The starting design was an antibody Fv of 223 residues, seated across helices and an adjoining loop of small ribosomal subunit protein uS9 from Aster yellows witches'-broom phytoplasma. Nothing was tested at the bench, so every structure and every effect on binding here is a prediction.

Target: MKKVNYFGTGRRKSSVARVILTNGTGKITINTRDFEKYLPLPATRLEMIQPLELTEKREVFDVSVNVNGGGLSAQAGAIRLGIARALIESIPELRAILKKSGLLTRDARCVERKKYGLKKARRAPQFSKR

Starting design: VH: QVQLQESGPGLVKPSETLSLTCTVSGFSISLLLSHWVRQAPGKGLEWLGVIFSSGFKKYNTPFTSRLTISVDTSKNQFSLKLSSVTAADTAVYYCARNDEEYEEHWGQGTLVTVSS VL: EIVLTQSPDFQSVTPKEKVTITCRASQSIDFFLHWYQQKPDQSPKLLIKHASLLASGIPSRFSGSGSGTDFTLTINSLEAEDAATYYCQQSYSTPRTFGQGTKLEIK

In silico complex, binder last:
């Protein structure tokens, strides 16, 4: 049995998440804690795992996350992006599915805060969020 | 149009192997999980197992010794073999999966009767 | 293995009335609970995913709620076409399991 790791980094506001996927049974740990204990709100947990549910890979991989910075909501968004990126490293063809669902883009509020042009860029949705 | 269709013999003798194929048209099966579910006449739904083209597969516990699920991405098909069947394996067999737009699709189901 | 127990097994109902069906899990399954409708001689049809999210094309009279171990499917104004058997299914862990079903009949 060969152990293979897939890596992804995600960022949202001041949060940085480093995600490792390994072939497994769907165990999710964040900063060495069970993800249900780390993120007690169900809505936040659902948001975080959207890339796994969308690609149907939650049961295929174990997920290990090191995350720092920001509050739990920002951390969940950073983790979500990190998972999406790690999934693409594991199976590059998943990029299309994840891109269509907007799971490869940084938070629009974060981009909007850094650049007033994003409010004006409401007229630039042709920036395919890519 | 996306469609799933189960095919295989409708009658199987006891102790033999039940063999079914699900043919998928309208989208590729290479990226998402493919499931088999059955329903004995007048009974509820029973999940049998799942396969992904990477070699990932899981079977429901009572079936681990008798069930084999396989996938052929070049034919856009996935298959089920259940060995050593008895009358208790008489059921409608369904294949199911999502397409890449996350719409769930089921085949129409095929009845397999186990009888001598 | 996670056992899902539905209640009631049968319900005979009048059109336009509100119907509730419950599903209880033998352990916490968070929000990984889905609801299916099956009409006679048809394959199952997904109604609700992740406890409360309406599937594509499903009428808004259907809704779902709950988390952890206790879940509810609600039909706010029953239509004649809603006569069917309803199943909950969990995807929290392998093997995926279904409830035993709830049959709704029209009075």
């Amino acid at each position: 049995m060969k152990k293979v790791n897939y890596f992804g980094t995600g960022r949202r506001k001041s949060s940085v998440a480093r995600v490792i996927l390994t072939n497994g049974t769907g165990k999710i740990t964040i900063n060495t804690r069970d993800f249900e204990k780390y993120l007690p709100l169900p809505a936040t947990r659902l948001e975080m795992i959207q890339p796994l549910e969308l690609t149907e890979k939650r049961e295929v991989f174990d997920v290990s996350v090191n995350v720092n910075g920001g509050g739990l909501s920002a951390q969940a968004g950073a983790i979500r992006l990190g998972i999406a990126r790690a999934l693409i490293e594991s199976i590059p063809e998943l990029r299309a599915i994840l891109k269509k669902s907007g799971l490869l883009t940084r938070d629009a509020r974060c981009v909007e805060r850094k650049k007033y042009g994003l409010k004006k860029a409401r007229r630039a949705p042709q920036f395919s969020k890519r | 149009q996306v469609q799933l269709q189960e095919s295989g013999p409708g009658l199987v003798k006891p102790s033999e192997t039940l063999s079914l194929t699900c043919t998928v048209s309208g989208f590729s099966i290479s990226l998402l999980l493919s499931h088999w579910v059955r329903q004995a006449p007048g009974k509820g739904l029973e999940w049998l197992g799942v396969i992904f083209s990477s070699g990932f597969k899981k079977y429901n516990t009572p079936f681990t010794s008798r069930l084999t699920i396989s996938v052929d991405t070049s034919k856009n098909q996935f298959s089920l073999k259940l060995s050593s069947v008895t009358a208790a394996d008489t059921a409608v067999y369904y294949c199911a999966r999502n397409d890449e737009e996350y719409e769930e699709h089921w085949g129409q189901g095929t009845l397999v009767t186990v009888s001598s | 293995e996670i056992v899902l127990t539905q209640s009631p097994d049968f319900q005979s109902v009048t059109p336009k009335e509100k119907v509730t069906i419950t599903c209880r899990a033998s352990q916490s399954i968070d929000f990984f609970l889905h609801w299916y409708q099956q009409k006679p001689d048809q394959s199952p049809k997904l109604l609700i995913k992740h406890a409360s999210l309406l599937a594509s094309g499903i009428p808004s009279r259907f809704s779902g709620s709950g988390s952890g171990t206790d879940f509810t499917l609600t039909i706010n104004s029953l239509e004649a076409e809603d006569a069917a058997t309803y199943y909950c299914q969990q995807s929290y862990s392998t093997p995926r399991t279904f409830g035993q079903g709830t049959k709704l009949e029209i009075k």

Numbering is sequential along each chain. Binder residues are marked VH or VL, and unmarked ones belong to the target. VL F31 and VL F32 covered a helical face running from P42 to E53, while VH CDR1 lay along T55 and E56 and reached L94 and I97. The target's charged loop, E56 to E59, met both chains. Each variant was built on the best design so far, which I call the parent.

In simulations of the complex, VH F56N with VH K58L was predicted to bind far less favorably than the parent. The CDR2 phenylalanine had rested against E59 and V60, while the lysine only grazed T25. The variant could not be placed reliably. Losing the ring may have mattered, but the two effects cannot be separated.

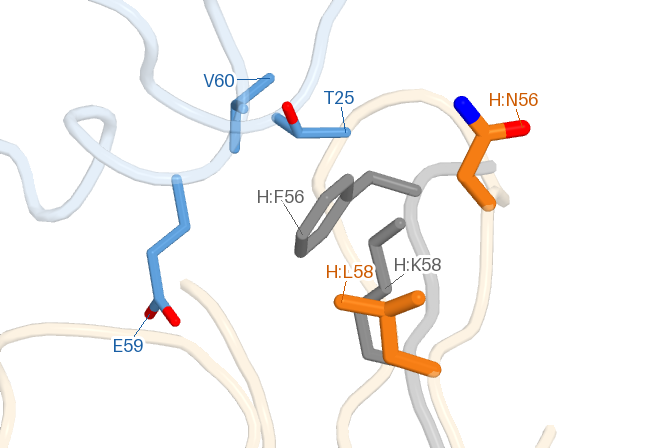
VH F56N and VH K58L on the parent's pose near T25, E59 and V60, with old side chains gray, new ones orange and target residues blue. Each close-up shows one of several predicted models, with close polar atoms joined by dashes; the description keeps to bonds found in a majority of the models.

For VH F56I alone, the computed interface was far worse than the parent's. Isoleucine kept no lasting contact with the target, and the Fv sat in a different orientation. Hydrophobicity was apparently not enough, perhaps because a short, branched side chain could not replace a flat ring against E59 and V60.

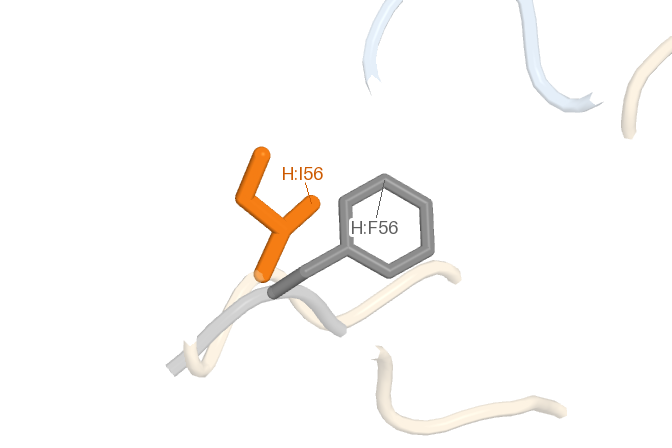
VH F56I, with the parent laid onto the new pose and no target residue near enough to draw.

When VL F32Y was introduced, the predicted verdict was severely impaired binding. This CDR1 phenylalanine had nestled among I49, E53 and R58, and no dependable pose emerged with tyrosine. The only addition was a hydroxyl, which suggests the site lacked room or a hydrogen-bond partner for it.

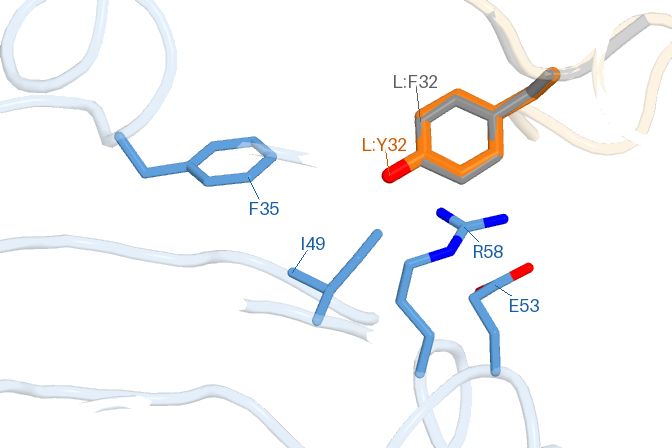
VL F32Y on the parent's pose, beside target F35, I49, E53 and R58.

With VH S53T and VL F32Y together, the modelled hold on the target loosened greatly. The CDR2 serine had made no persistent contact, and this variant also lacked a trustworthy pose. Threonine did not rescue the tyrosine, and its own effect remained unknown.

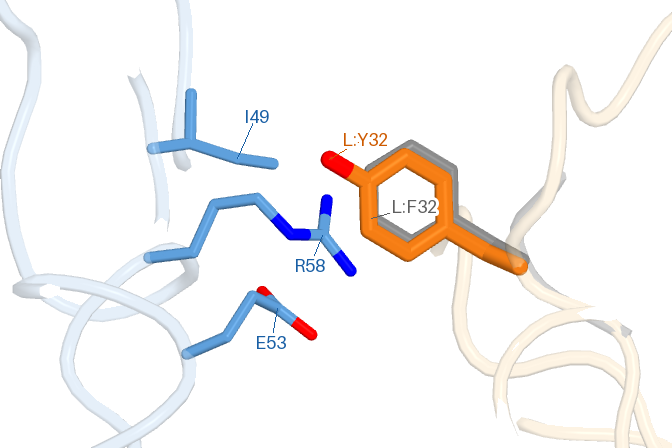
VL F32Y from the double variant, laid onto the parent's pose by I49, E53 and R58.

For VL F31S, the predicted result was a loss of binding relative to the parent. The ring had spanned P42, R45, L46 and I49, whereas serine hydrogen-bonded to N23 in a different pose. A small polar residue presumably could not anchor CDR1 on that largely nonpolar patch.

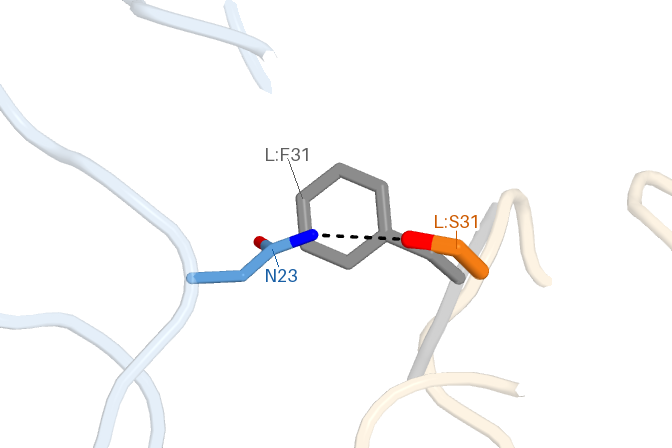
VL F31S near N23, with the parent laid onto the new pose.

The VH L33K variant was predicted to bind far less favorably than the parent. Leucine had leaned on E56 and hydrogen-bonded to it through the backbone. Lysine looks attractive beside a glutamate, but no convincing complex formed, possibly because its long, charged side chain did not fit there.

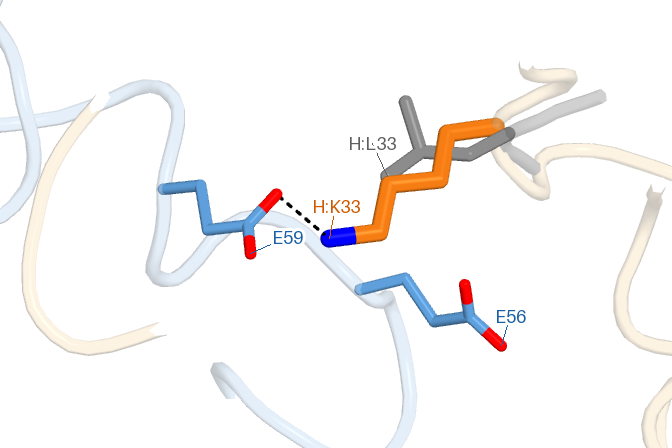
VH L33K beside E56 and E59.

The interface computed for VH Y102N was better than the parent's. The CDR3 tyrosine had touched L54 and I97. Asparagine kept the L54 contact, and VH E100 now settled against I97, so the smaller residue may have let the loop seat more comfortably. This variant became the parent.

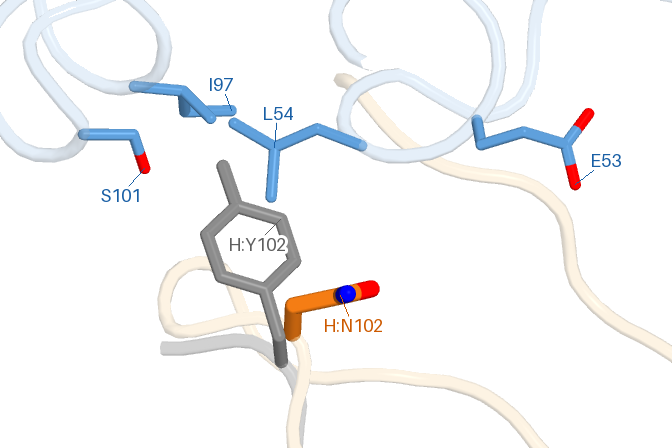
VH Y102N with E53, L54, I97 and S101.

When VH L33A and VL Y92R went in together, the predicted verdict was improved binding. Alanine kept both the packing and the backbone bond to E56. The arginine, in CDR3, preserved a backbone bond to R58 and added a salt bridge to E36. Elsewhere, VH F52 traded I91 for E56, VH L31 lost its backbone bond to K57, and VL R96 came near the like-charged R58. The new salt bridge may have helped, but neither change was tried alone. Both were carried forward.

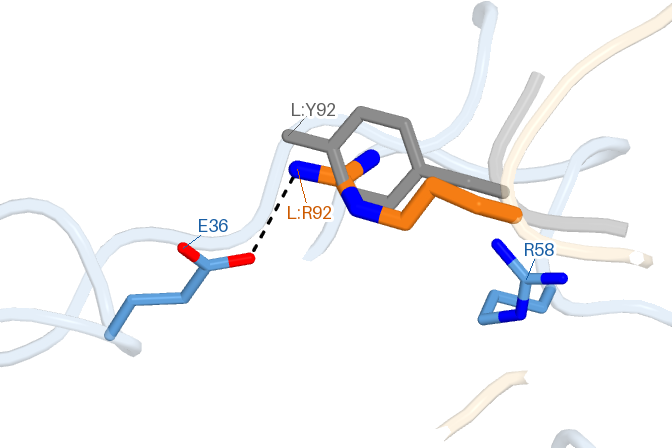
VL Y92R with E36 and R58.

With VH L32I and VL L53E, the modelled grip slackened sharply. VH L32 had contacted T55, E56 and I97, but isoleucine retained only I97. VL L53 had brushed L46 and K115, and glutamate brushed only L46. The pose shifted, VH H35 replaced VH N98 as a hydrogen-bond partner of E56, VH E100 left I97, and VL R92 lost its bridge to E36. Branching close to the backbone may have unsettled VH CDR1, though either change could be responsible.

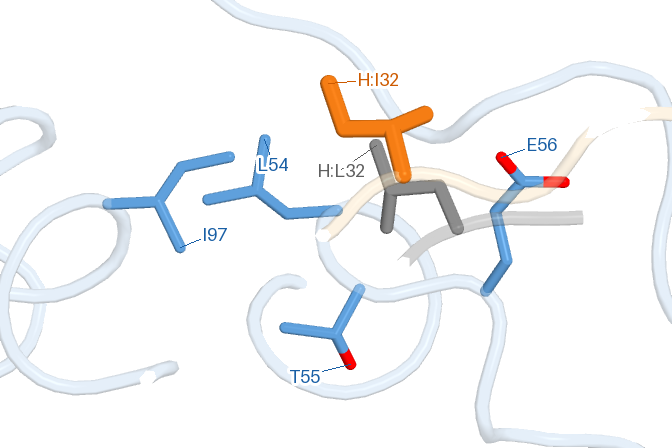
VH L32I among L54, T55, E56 and I97.

Predicted binding for VL F31Y showed a large loss against the parent. Phenylalanine's contacts with P42, R45, L46 and I49 gave way to an uncertain placement. Since serine had also fared worse, this patch seemed to need bulk without a polar tip.

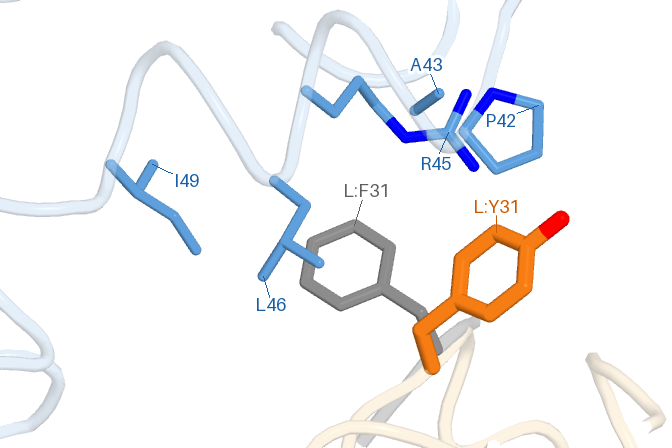
VL F31Y against P42, A43, R45, L46 and I49.

Simulated with the target, the variant carrying VH L32Y and VL L54V was expected to bind much less favorably than the parent. No reliable pose was found. VL L54 had made no stable contact, so suspicion falls more naturally on crowding of T55, E56 and I97 by the tyrosine, although this pair did not isolate it.

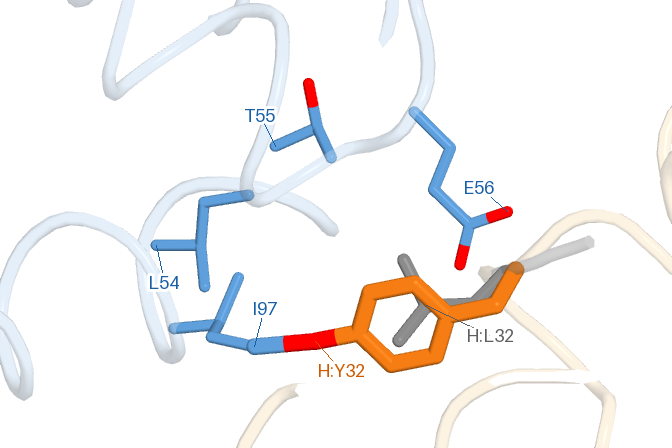
VH L32Y beside L54, T55, E56 and I97.

For VL S91W, the computed interface was much poorer than the parent's. Tryptophan kept serine's backbone bond to R58 and added packing against E53 and R58. The Fv shifted, however, and although VH L31 gained L94 and VH F52 gained V60, VL H50 lost its packing against E53 and VH E100 left I97. The bulky ring probably made its contacts at the expense of the overall fit.

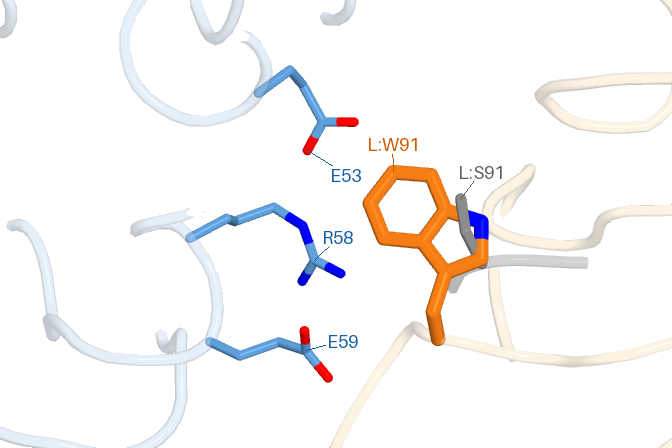
VL S91W with E53, R58 and E59.

Once VL F32L was introduced, the forecast was a major impairment of binding. The ring's contacts with I49, E53 and R58 were not replaced by any well-defined arrangement. Together with the tyrosine result, this suggested a site closely matched to phenylalanine's shape.

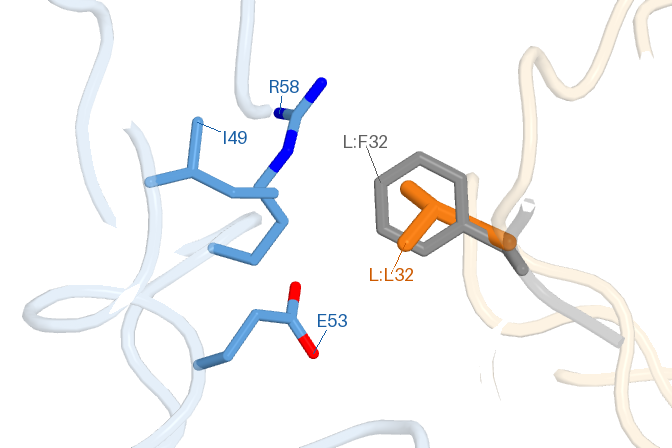
VL F32L among I49, E53 and R58.

With VH L32W, the expected hold on the target weakened greatly. Leucine had fitted against T55, E56 and I97, whereas the variant had no credible pose. The indole was plausibly too large for that space.

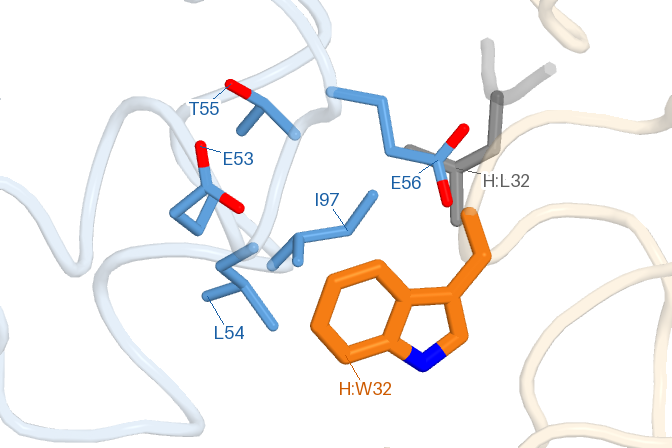
VH L32W near E53, L54, T55, E56 and I97.

For VH L32A, the computed result was a heavy loss of binding relative to the parent. Again the complex was poorly defined. A methyl group probably could not span T55, E56 and I97 as leucine had, so the position appeared sensitive to size in both directions.

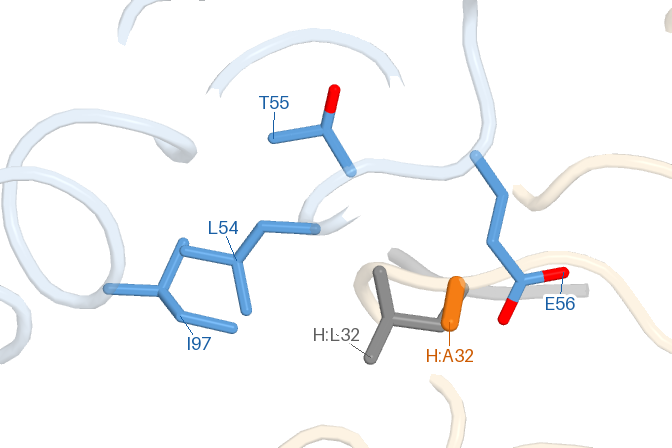
VH L32A with L54, T55, E56 and I97.

In simulations, VH S53D was predicted to bind more favorably than the parent. Where serine had found no regular partner, aspartate formed a salt bridge with K57, the likeliest source of the gain. VH N102 also acquired a hydrogen bond to the L54 backbone, while VH F52 let go of E56 and VH F56 of V60. The change was kept.

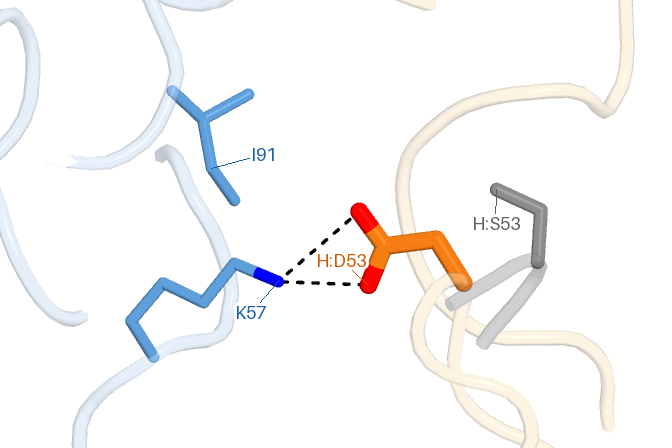
VH S53D beside K57 and I91.

That variant was the best overall. It carried VH L33A, VH S53D, VH Y102N and VL Y92R, and was predicted to bind far better than the start, with a confidently modelled interface.

Final design: VH: QVQLQESGPGLVKPSETLSLTCTVSGFSISLLASHWVRQAPGKGLEWLGVIFDSGFKKYNTPFTSRLTISVDTSKNQFSLKLSSVTAADTAVYYCARNDEENEEHWGQGTLVTVSS VL: EIVLTQSPDFQSVTPKEKVTITCRASQSIDFFLHWYQQKPDQSPKLLIKHASLLASGIPSRFSGSGSGTDFTLTINSLEAEDAATYYCQQSRSTPRTFGQGTKLEIK

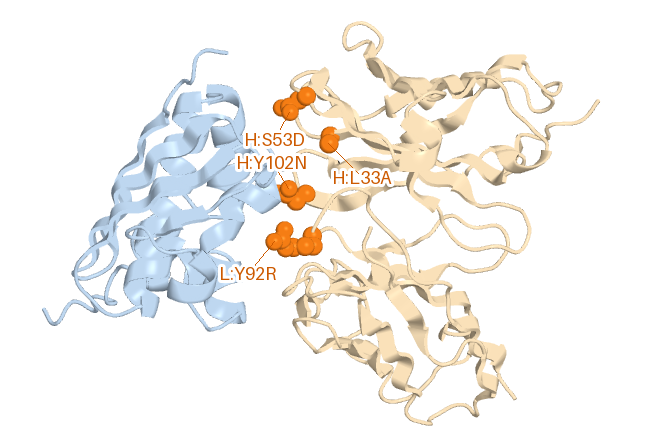
The final complex, with the target pale blue, the binder pale orange and the side chains that differ from the start as orange spheres.

Against this target, the predictions favored closely fitted nonpolar side chains: phenylalanine at VL 31 and VL 32 on the helical face around I49, and leucine at VH 32 against T55, E56 and I97. Phenylalanine was also preferred at VH 56, although its contacts had faded by the final design. Compact residues suited VH 33 and VL 91, which bonded to E56 and R58 through their backbones, and asparagine suited VH 102 beside L54.

Around that core, the predictions favored complementary charge, most clearly aspartate at VH 53 facing K57. The final model also paired VL D30 with R45, VH E101 with K100, and both VH K58 and VL R96 with E59. VL R92 kept its backbone bond to R58 but no longer showed the E36 bridge. The things to avoid were adding hydroxyls to the two VL CDR1 rings or shrinking them, resizing VH L32, and placing lysine at VH 33 or tryptophan at VL 91.